# Side-chain changes in a minibinder against a PPOX class enzyme

The site on this target, a probable F420-dependent enzyme of the PPOX class from Actinomycetes, poses a mixed chemical problem. Aromatic and aliphatic side chains lie beside a proline-rich loop, with charged groups around them. A binder has to cover nonpolar surface while compensating any polar group that it takes out of water.

Target sequence: MVGKPEAVQLDNATRMLVEGKNFATVATLNADGSPHTSVVWLDADDGAVVFSTTTNRRKGRNLARDPRVSLTVIDAENPYRTVDIAGIAELIDDPEKTLPMRLSHKYVDADPPLEPNTVHRLIVRVTPHRITGFTGTRS

Starting binder, 92 residues: SGIDYFELLIIVQKAPPSQYEALGKDFRKKAKSSYNKLMKDGYDEHVLYDLKFVRFLIEQLAQKSGLPSIYDVLEEVERMVAIFEEMERAAQ

This is the structural model for those sequences.
């Protein structure tokens, strides 16, 4: 299948960066092919990387049209420890707002206010197909 | 609103100490804007959510900074929220 790259597993070093309280810069593609970047909270999910967005945000609209995504995670304690993850996004409806709740607890140990039902949450589930960077256990 | 408030929360988490007072002022202004709209126009679920999330941002900034001035802003905004939480309950 052309355009369906092989999935790769998160090694332990990459998983620790993704599971830590680190921020990720996410790159998505605008309709004209130009890049859009934004910063997100993220977590690992059974070999994938997840972050939350809404249907009306630029990254949500971009990924609905073109699922190609790249992430950079930088260790908050050591800026020379980084991982770059390229992958394919699956957008999963999150009507119960479970991922913003999980991420709020991870990053700030608190329940966020309940969003109105008119805010349509998405789980962006990124299956990695290429991982590079300086994590101290591989390159 | 069309704002993803979790993006603003990341700004609070990354804020250096030199930005704490300015962020407190900005969030107080945001809260006051939402509060004034509710006072003028009456209950609105989306405007109240904006106010509640700004309270949450101020809570996180207060905890991070430890500054009495930010806790003063928090106390003010908690009073604003309390008024309209009662209206929300009555609307259900």
């Amino acid at each position: 299948m052309v355009g369906k790259p092989e999935a790769v597993q998160l090694d332990n070093a990459t998983r620790m960066l993704v599971e830590g309280k680190n921020f990720a810069t996410v790159a998505t593609l605008n309709a004209d092919g130009s890049p859009h970047t934004s910063v997100v909270w993220l977590d690992a999910d059974d070999g994938a990387v997840v972050f939350s967005t809404t249907t009306n945000r630029r990254k949500g609209r971009n990924l609905a049209r073109d699922p190609r995504v790249s992430l950079t995670v930088i260790d908050a304690e050591n800026p020379y420890r980084t991982v770059d993850i390229a992958g394919i996004a699956e957008l999963i409806d999150d009507p119960e707002k479970t991922l913003p709740m999980r991420l709020s607890h991870k990053y700030v140990d608190a329940d966020p206010p309940l969003e109105p039902n008119t805010v349509h949450r998405l789980i962006v589930r990124v299956t990695p197909h290429r991982i590079t960077g300086f994590t101290g256990t591989r390159s | 609103s069309g704002i993803d408030y979790f993006e603003l929360l990341i700004i609070v988490q990354k804020a250096p100490p030199s930005q704490y007072e300015a962020l407190g002022k900005d969030f107080r202004k945001k809260a006051k804007s939402s509060y004034n709209k509710l006072m003028k126009d009456g209950y609105d679920e989306h405007v109240l959510y904006d106010l509640k999330f700004v309270r949450f941002l101020i809570e996180q900034l207060a905890q991070k900074s430890g500054l009495p001035s930010i806790y003063d802003v928090l106390e003010e905004v908690e009073r604003m929220v309390a008024i309209f939480e009662e209206m929300e309950r009555a609307a259900q």

All structures and binding outcomes here are computed predictions, with nothing measured in an assay. The binder meets the target mainly through helices 1 and 3. Each trial alters the incumbent, the best design so far, and is compared with it.

## Trial 1: F84G

The predicted affinity of the F84G variant, set against the incumbent, comes out about even. Binder position 84 lies in helix 4 and makes no lasting contact with the target as either phenylalanine or glycine, which may be why removing the ring matters so little. The change is not kept.

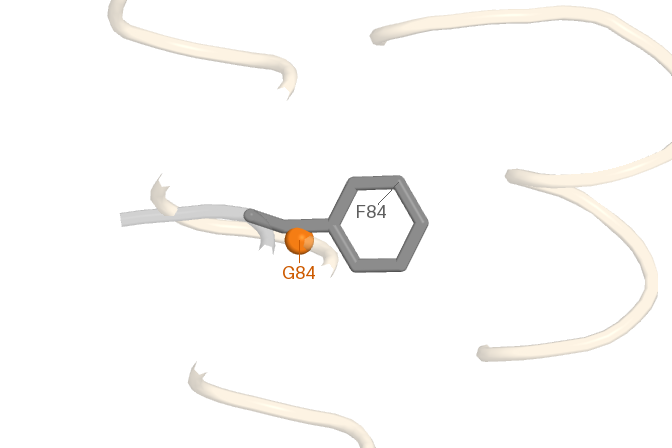
F84G, with the old side chain gray and the new one orange; target residues, blue in close-ups, are too distant to be drawn here. Only one of the repeated predictions is pictured each time, with dashes for its possible hydrogen bonds; some don't hold up in repeat predictions, and the text doesn't count them.

## Trial 2: F6Y+Q13L+D50S

In silico, F6Y+Q13L+D50S should leave affinity about where it is. In binder helix 1, Tyr6 keeps phenylalanine's contacts with target Trp41, Pro100, Pro112 and Arg121. Leu13 still lies against target Phe23, Trp41 and Val108, but loses glutamine's hydrogen bonds to Trp41 and the Tyr107 backbone. Position 50 in helix 3 has no steady partner on the target either way. The changes could be individually neutral or could cancel, and none is kept.

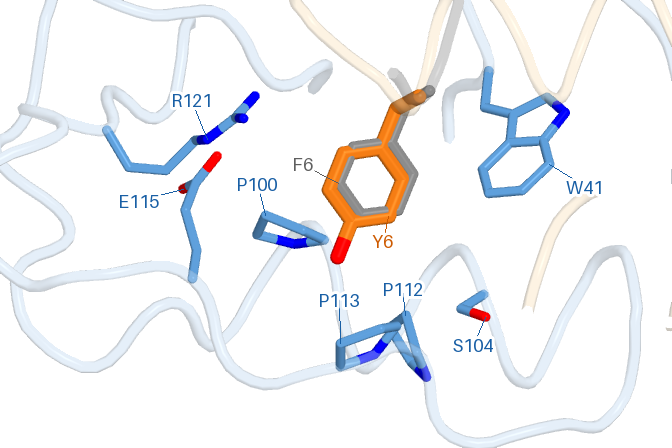
F6Y among target Trp41, Pro100, Pro112, Arg121 and their neighbours.

## Trial 3: Q13M+F56D

In simulations of the complex, the Q13M+F56D variant binds far less favorably than the incumbent. It cannot be placed reliably, so its contacts are unknown. Methionine lacks the hydrogen-bonding amide of binder Gln13. In helix 3, aspartate replaces the Phe56 ring that covers target Ala110, Asp111, Pro112 and Pro113. A carboxylate seems ill suited to prolines and a neighbouring acid, but the two changes are not separated.

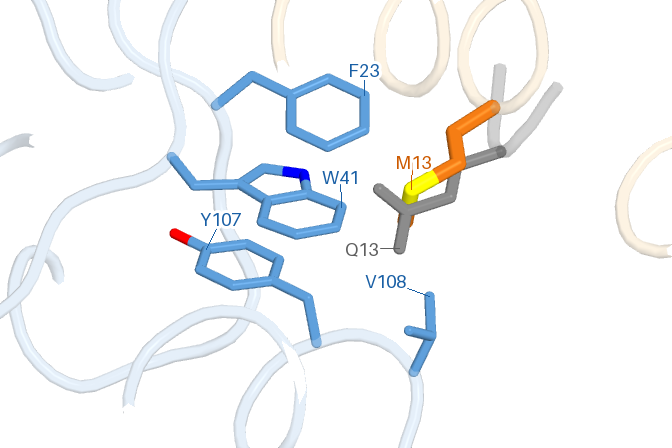
Q13M beside target Phe23, Trp41, Tyr107 and Val108.

## Trial 4: I10V+E45M+H46Q

With I10V+E45M+H46Q, expected affinity is neither clearly raised nor lowered. In binder helix 1, the shorter Val10 retains target Phe23 and Trp41 but no longer reaches Val39 or Val40. In helix 3, Met45 and Gln46 both give up contact with target Pro116, although Gln46 preserves the hydrogen bond to Thr118. Binder Gln13 gains a contact with target Tyr107. The lost contacts appear dispensable in this combination, and the starting design remains the incumbent.

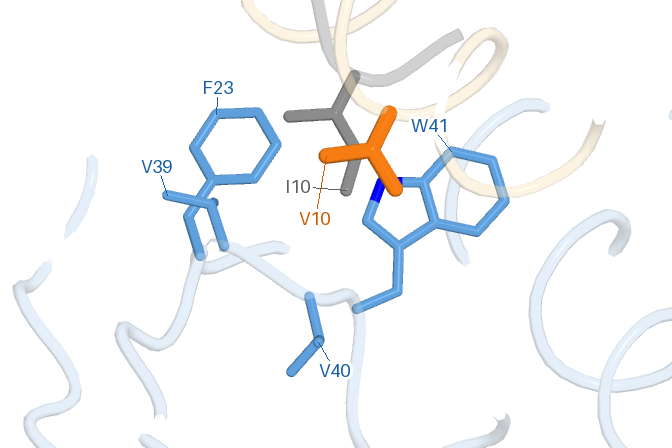
I10V with target Phe23, Val39, Val40 and Trp41.

## Trial 5: Q60N+Q63K+F84G

Computed against the incumbent, Q60N+Q63K+F84G is positive for binding. In binder helix 3, Gln60 rests on target Val108, whereas the shorter Asn60 only grazes it. Positions 63, in the same helix, and 84 have no persistent target contact before or after. The even result for F84G alone points toward the helix 3 changes or the combination, but the contacts do not explain the gain. All three changes are carried forward.

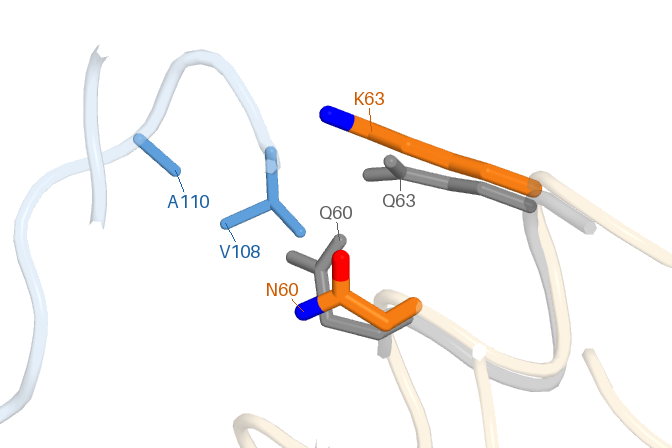
Q60N+Q63K with target Val108 and Ala110.

## Trial 6: F53I

The modelled affinity of the F53I variant comes out far behind the incumbent's. Phe53 in binder helix 3 leans on target Pro113, while Ile53 finds no stable contact. Binder Tyr49 and Lys52 also lose Pro113, and Phe6 trades target Pro112 for target Ser52. Binder Tyr5 picks up both prolines without rescuing the design. The ring probably helps seat the helix against the loop in a way that a shorter, branched side chain cannot.

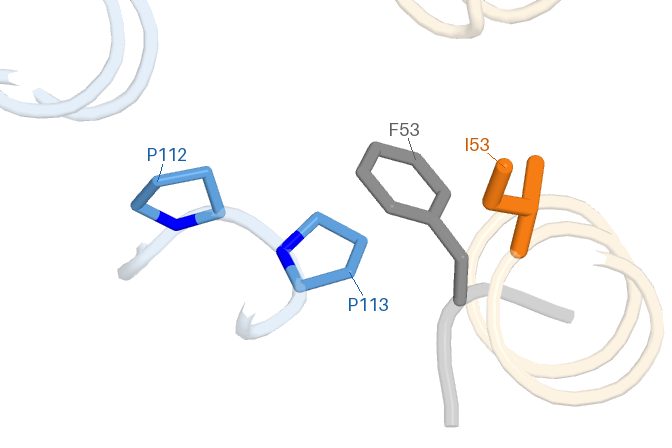
F53I next to target Pro112 and Pro113.

## Trial 7: S1R+F6V+K52L

In silico, S1R+F6V+K52L should lower affinity sharply. Binder Val6 keeps only target Trp41, losing Pro100, Pro112 and Arg121. At the binder's N terminus, Arg1 loses serine's glancing contact with target Asn56, and in helix 3, Leu52 meets target Leu114 instead of Pro113. The hydrogen bond from binder His46 to target Thr118 also disappears amid other shifts along the loop. Space left empty at position 6 is a plausible cause, though that change is not isolated.

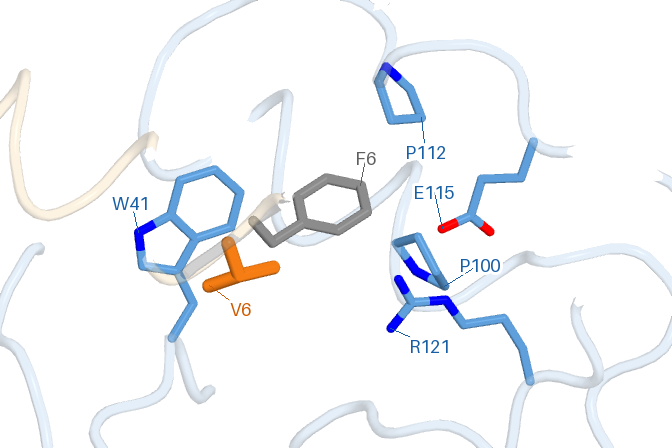
F6V with target Trp41, Pro100, Pro112, Glu115 and Arg121.

## Trial 8: S1E+F56Y

In simulations, the S1E+F56Y variant binds much less favorably than the incumbent. Binder Glu1 only brushes target Arg57. Tyr56 keeps target Pro112 and Pro113, reaches Val108 and hydrogen bonds to Ser104, but leaves Ala110 and Asp111. Binder Lys52 loses Pro113 as well. Accommodating the hydroxyl may draw the ring out of a better position, although Glu1 could share the responsibility.

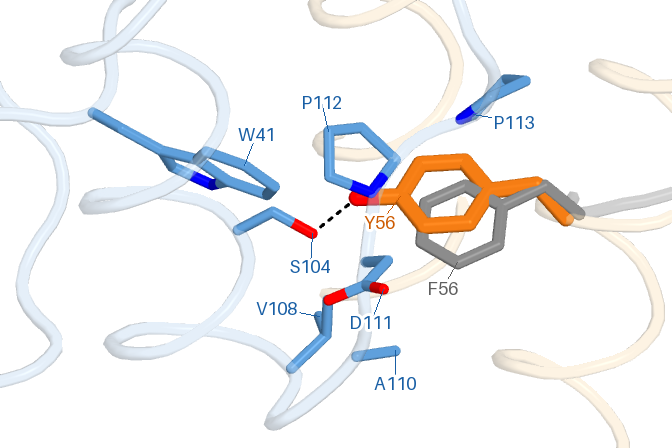
F56Y with target Ser104, Val108 and the loop from Ala110 to Pro113.

## Trial 9: F56R

Consider F56R alone: relative to the incumbent, predicted affinity is greatly lowered. No dependable bound arrangement emerges. Arginine puts a flexible, charged chain where the binder had a flat nonpolar face against target Ala110 through Pro113. The nearby negative charge of Asp111 is apparently no compensation, which suggests that this patch chiefly rewards a well-fitted hydrophobic ring.

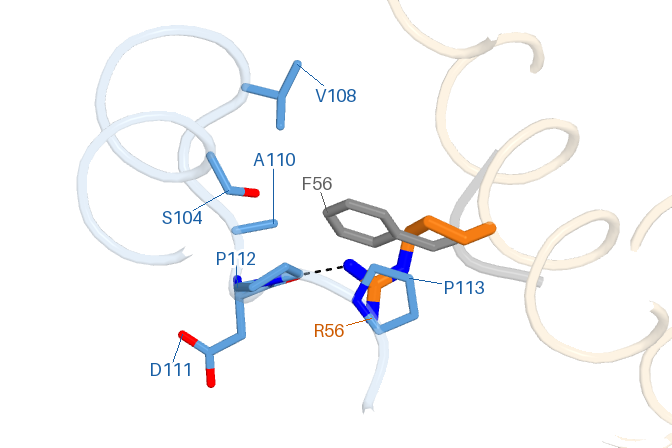
F56R near target Ala110, Asp111, Pro112 and Pro113.

## Trial 10: N60W

The computed outcome of N60W is strongly negative for binding. Binder Trp60 makes fuller contact with target Val108 than asparagine does, and no other contact is lost, so the contacts leave the drop unexplained. The bulky indole may be hard to accommodate at this edge of the interface. Asn60 stays.

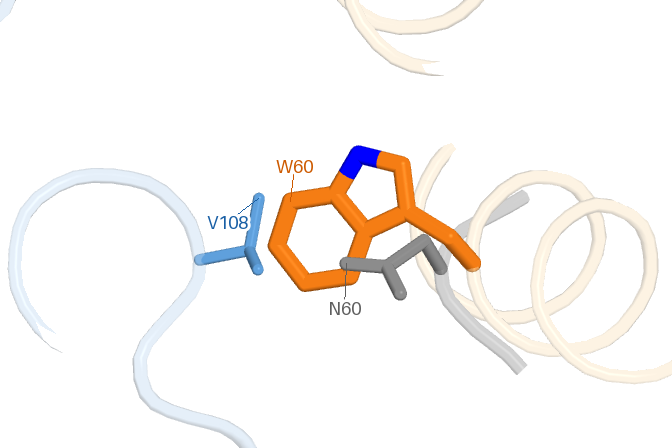
N60W beside target Val108.

## Trial 11: I11V

The predicted affinity of the I11V variant, set against the incumbent, comes out ahead. Position 11 in binder helix 1 has no sustained target contact with either side chain. Trimming a methyl group might adjust how the binder's own helices fit together, but the interface offers no direct explanation. Val11 is carried forward.

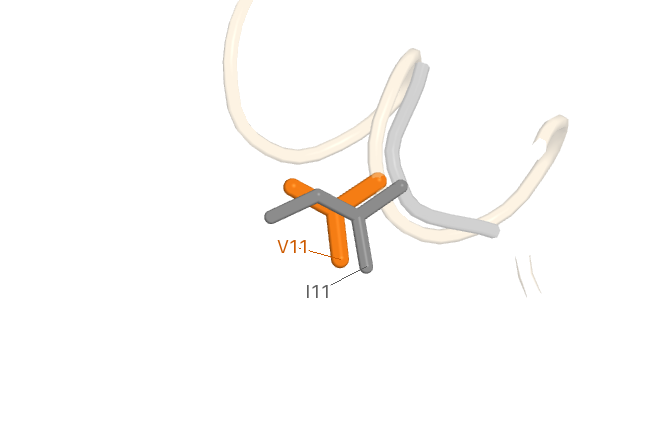
I11V, with no target residue near enough to be drawn.

## Trial 12: Q13L

In silico, Q13L should lower affinity for the target. Binder Leu13 touches the same target residues as glutamine, Phe23, Trp41 and Val108, but cannot form its hydrogen bond to Trp41. That bond is the likely cost. The even result in trial 2 may therefore reflect compensation by F6Y or D50S, or simply a different background. Gln13 stays.

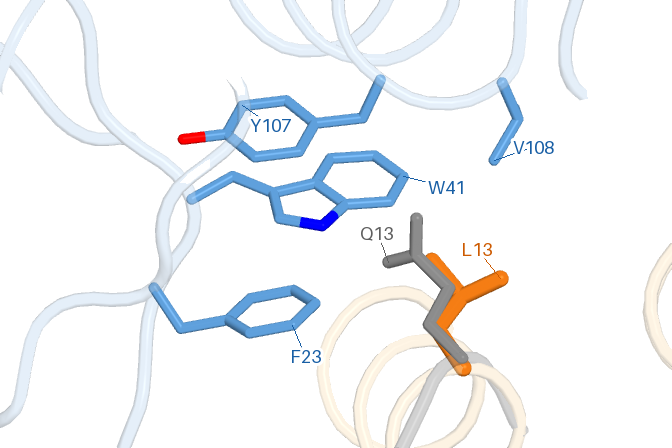
Q13L among target Phe23, Trp41, Tyr107 and Val108.

## Trial 13: F53Y

In simulations of the complex, the F53Y variant binds far less favorably than the incumbent. Binder Tyr53 only skims target Pro113, and Lys52 loses its contact with that proline. Aromatic character alone thus seems insufficient at position 53. The added hydroxyl may lack room or a hydrogen-bonding partner, displacing the ring.

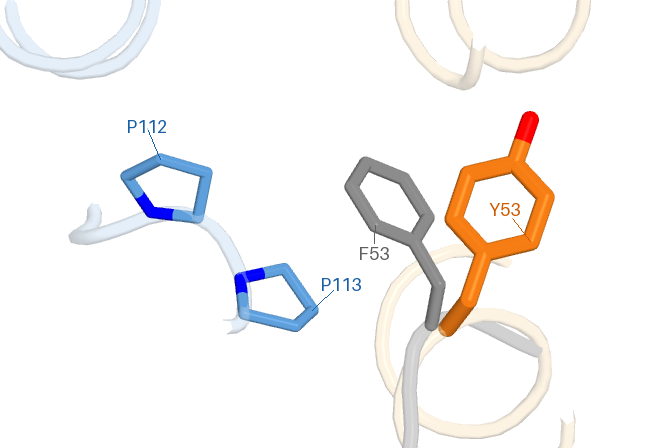
F53Y with target Pro112 and Pro113.

## Trial 14: E7Q+K14I+F53V

With E7Q+K14I+F53V, modelled affinity is greatly lowered. In binder helix 1, neutral Gln7 gives up the salt bridges to target Arg57 and Lys59, leaving faint contacts with Ser38, Val39 and Lys59. Ile14 retains target Phe23, and Val53 retains Pro113. Elsewhere, binder Phe6 loses Pro112 and Arg121 and Lys52 loses Pro113, while binder Asp4 gains a salt bridge to Arg57 and Tyr5 meets both prolines. The rearrangement resembles that of F53I, so the missing ring may contribute alongside the missing charge.

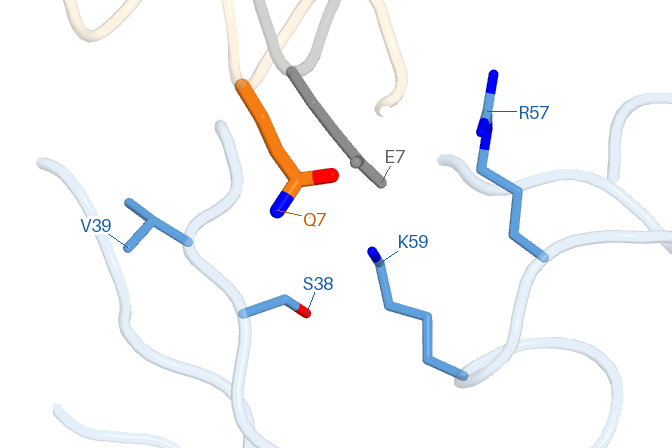
E7Q with target Ser38, Val39, Arg57 and Lys59.

## Trial 15: Y49K+K52F

Computed against the incumbent, Y49K+K52F is strongly negative for binding. In the incumbent's helix 3, Tyr49 lies along target Pro113, Leu114, Glu115 and Pro116, with Lys52 also against Pro113. The variant's placement is too uncertain to assign contacts. A ring one turn along the helix apparently cannot stand in for Tyr49, though either change could be disruptive by itself.

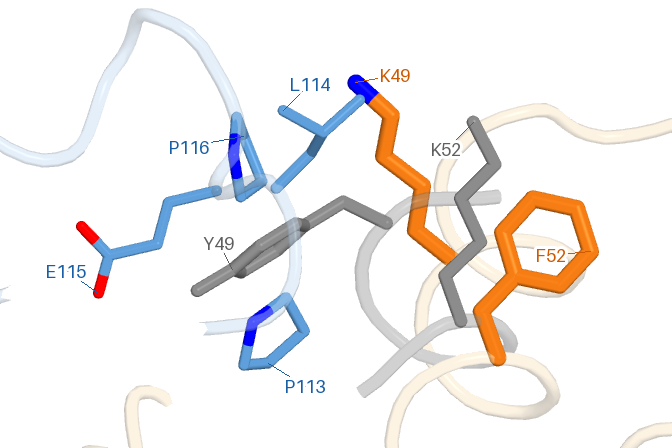
Y49K+K52F along target Pro113, Leu114, Glu115 and Pro116.

## Trial 16: Y49L

The expected affinity of the Y49L variant comes out behind the incumbent's. Binder Leu49 holds target Leu114 and Pro116 but misses Pro113 and Glu115. Binder His46 also loses its hydrogen bond to target Thr118, and Lys52 leaves Pro113. Leucine seems to supply part of the nonpolar contact while lacking the span of tyrosine. Tyr49 stays.

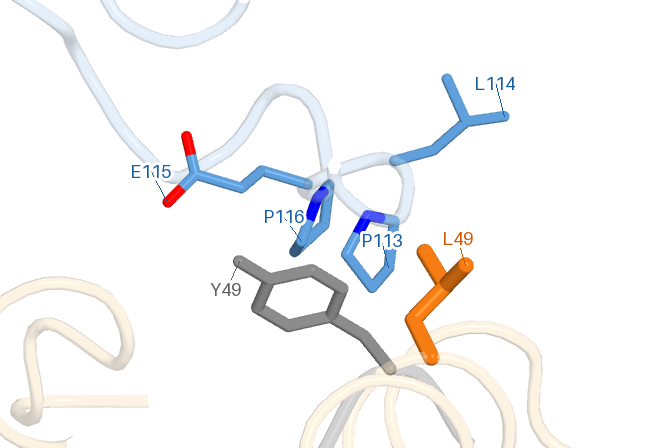
Y49L against the target loop from Pro113 to Pro116.

## Trial 17: F6Y+H46N

In silico, F6Y+H46N should raise affinity for the target. Binder Tyr6 preserves the ring's contacts with target Trp41, Pro100, Pro112 and Arg121. Asn46 lets go of target Pro116 but keeps the hydrogen bond to Thr118. Elsewhere, binder Tyr49 gains a hydrogen bond to target Glu115, and Leu9 loses a contact with target Val108. A better polar fit along the loop could account for the gain, but neither change can be credited alone. Both are carried forward.

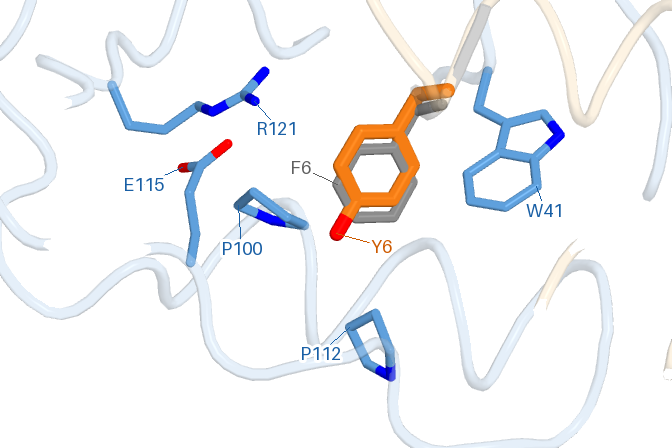
F6Y surrounded by target Trp41, Pro100, Pro112, Glu115 and Arg121.

## Trial 18: E7D+L9D+F56T

In simulations, the E7D+L9D+F56T variant binds much less favorably than the incumbent. No trustworthy complex results, so interpretation rests on the old contacts. Asp7 shortens the binder's reach toward target Arg57 and Lys59. Asp9 puts a charge where a helix 1 leucine lay against target Trp41, and Thr56 removes the ring covering the proline-rich loop. Any of these could hurt, and none is kept.

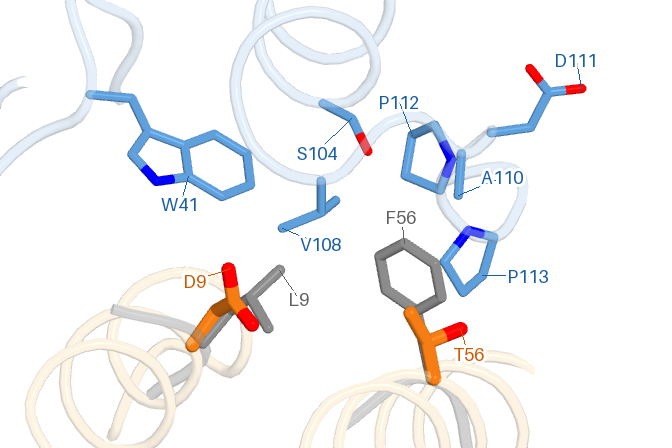
L9D+F56T laid onto the earlier design's pose, with target Trp41, Val108 and Ala110 through Pro113.

## The resulting design

The best design overall is the incumbent from trial 17, which carries F6Y+I11V+H46N+Q60N+Q63K+F84G. It is predicted to bind far better than the starting design, and its interface is modelled with confidence.

Final sequence: SGIDYYELLIVVQKAPPSQYEALGKDFRKKAKSSYNKLMKDGYDENVLYDLKFVRFLIENLAKKSGLPSIYDVLEEVERMVAIGEEMERAAQ

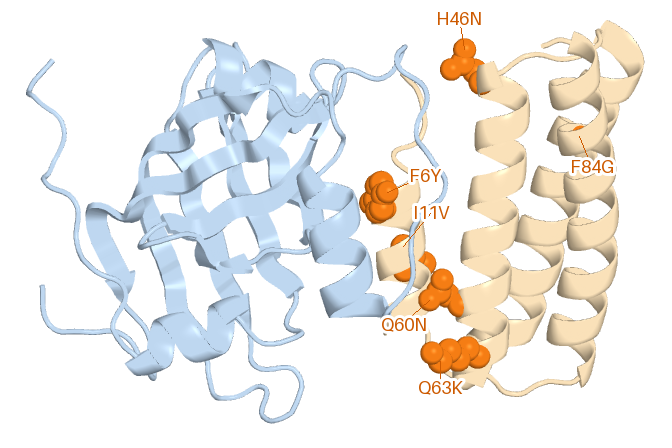
The whole final complex, with the target pale blue, the binder pale orange and side chains that differ from the start as orange spheres.

## What this target wants from a binder

Along the target's loop from Ala110 to Pro116, the predictions favor a row of aromatic side chains on binder helix 3: Tyr49, Phe53 and Phe56. Every variant that replaces one of them fares worse. Single changes argue against leucine at 49, isoleucine or tyrosine at 53, and arginine at 56. At the ends of this row, the favored design has small amides, with Asn46 hydrogen bonding to target Thr118 and Asn60 beside target Val108.

On helix 1, the predictions favor phenylalanine or tyrosine at position 6, between target Trp41, Pro100, Pro112 and Arg121, and glutamine at 13 for its hydrogen bond to Trp41. Nonpolar Leu9 and Ile10 also cover that tryptophan, with valine at 10 tolerated in one combination, while Glu7 pairs with target Arg57 and Lys59. The evidence for positions 6, 7 and 9 comes only from combined changes and is less certain.

For predicted affinity, the things to avoid are charges on the nonpolar contact faces, smaller replacements for the interface rings, and tryptophan at position 60. Even an added hydroxyl needs judging by position, since tyrosine belongs to the favored design at 6 and is strongly disfavored at 53.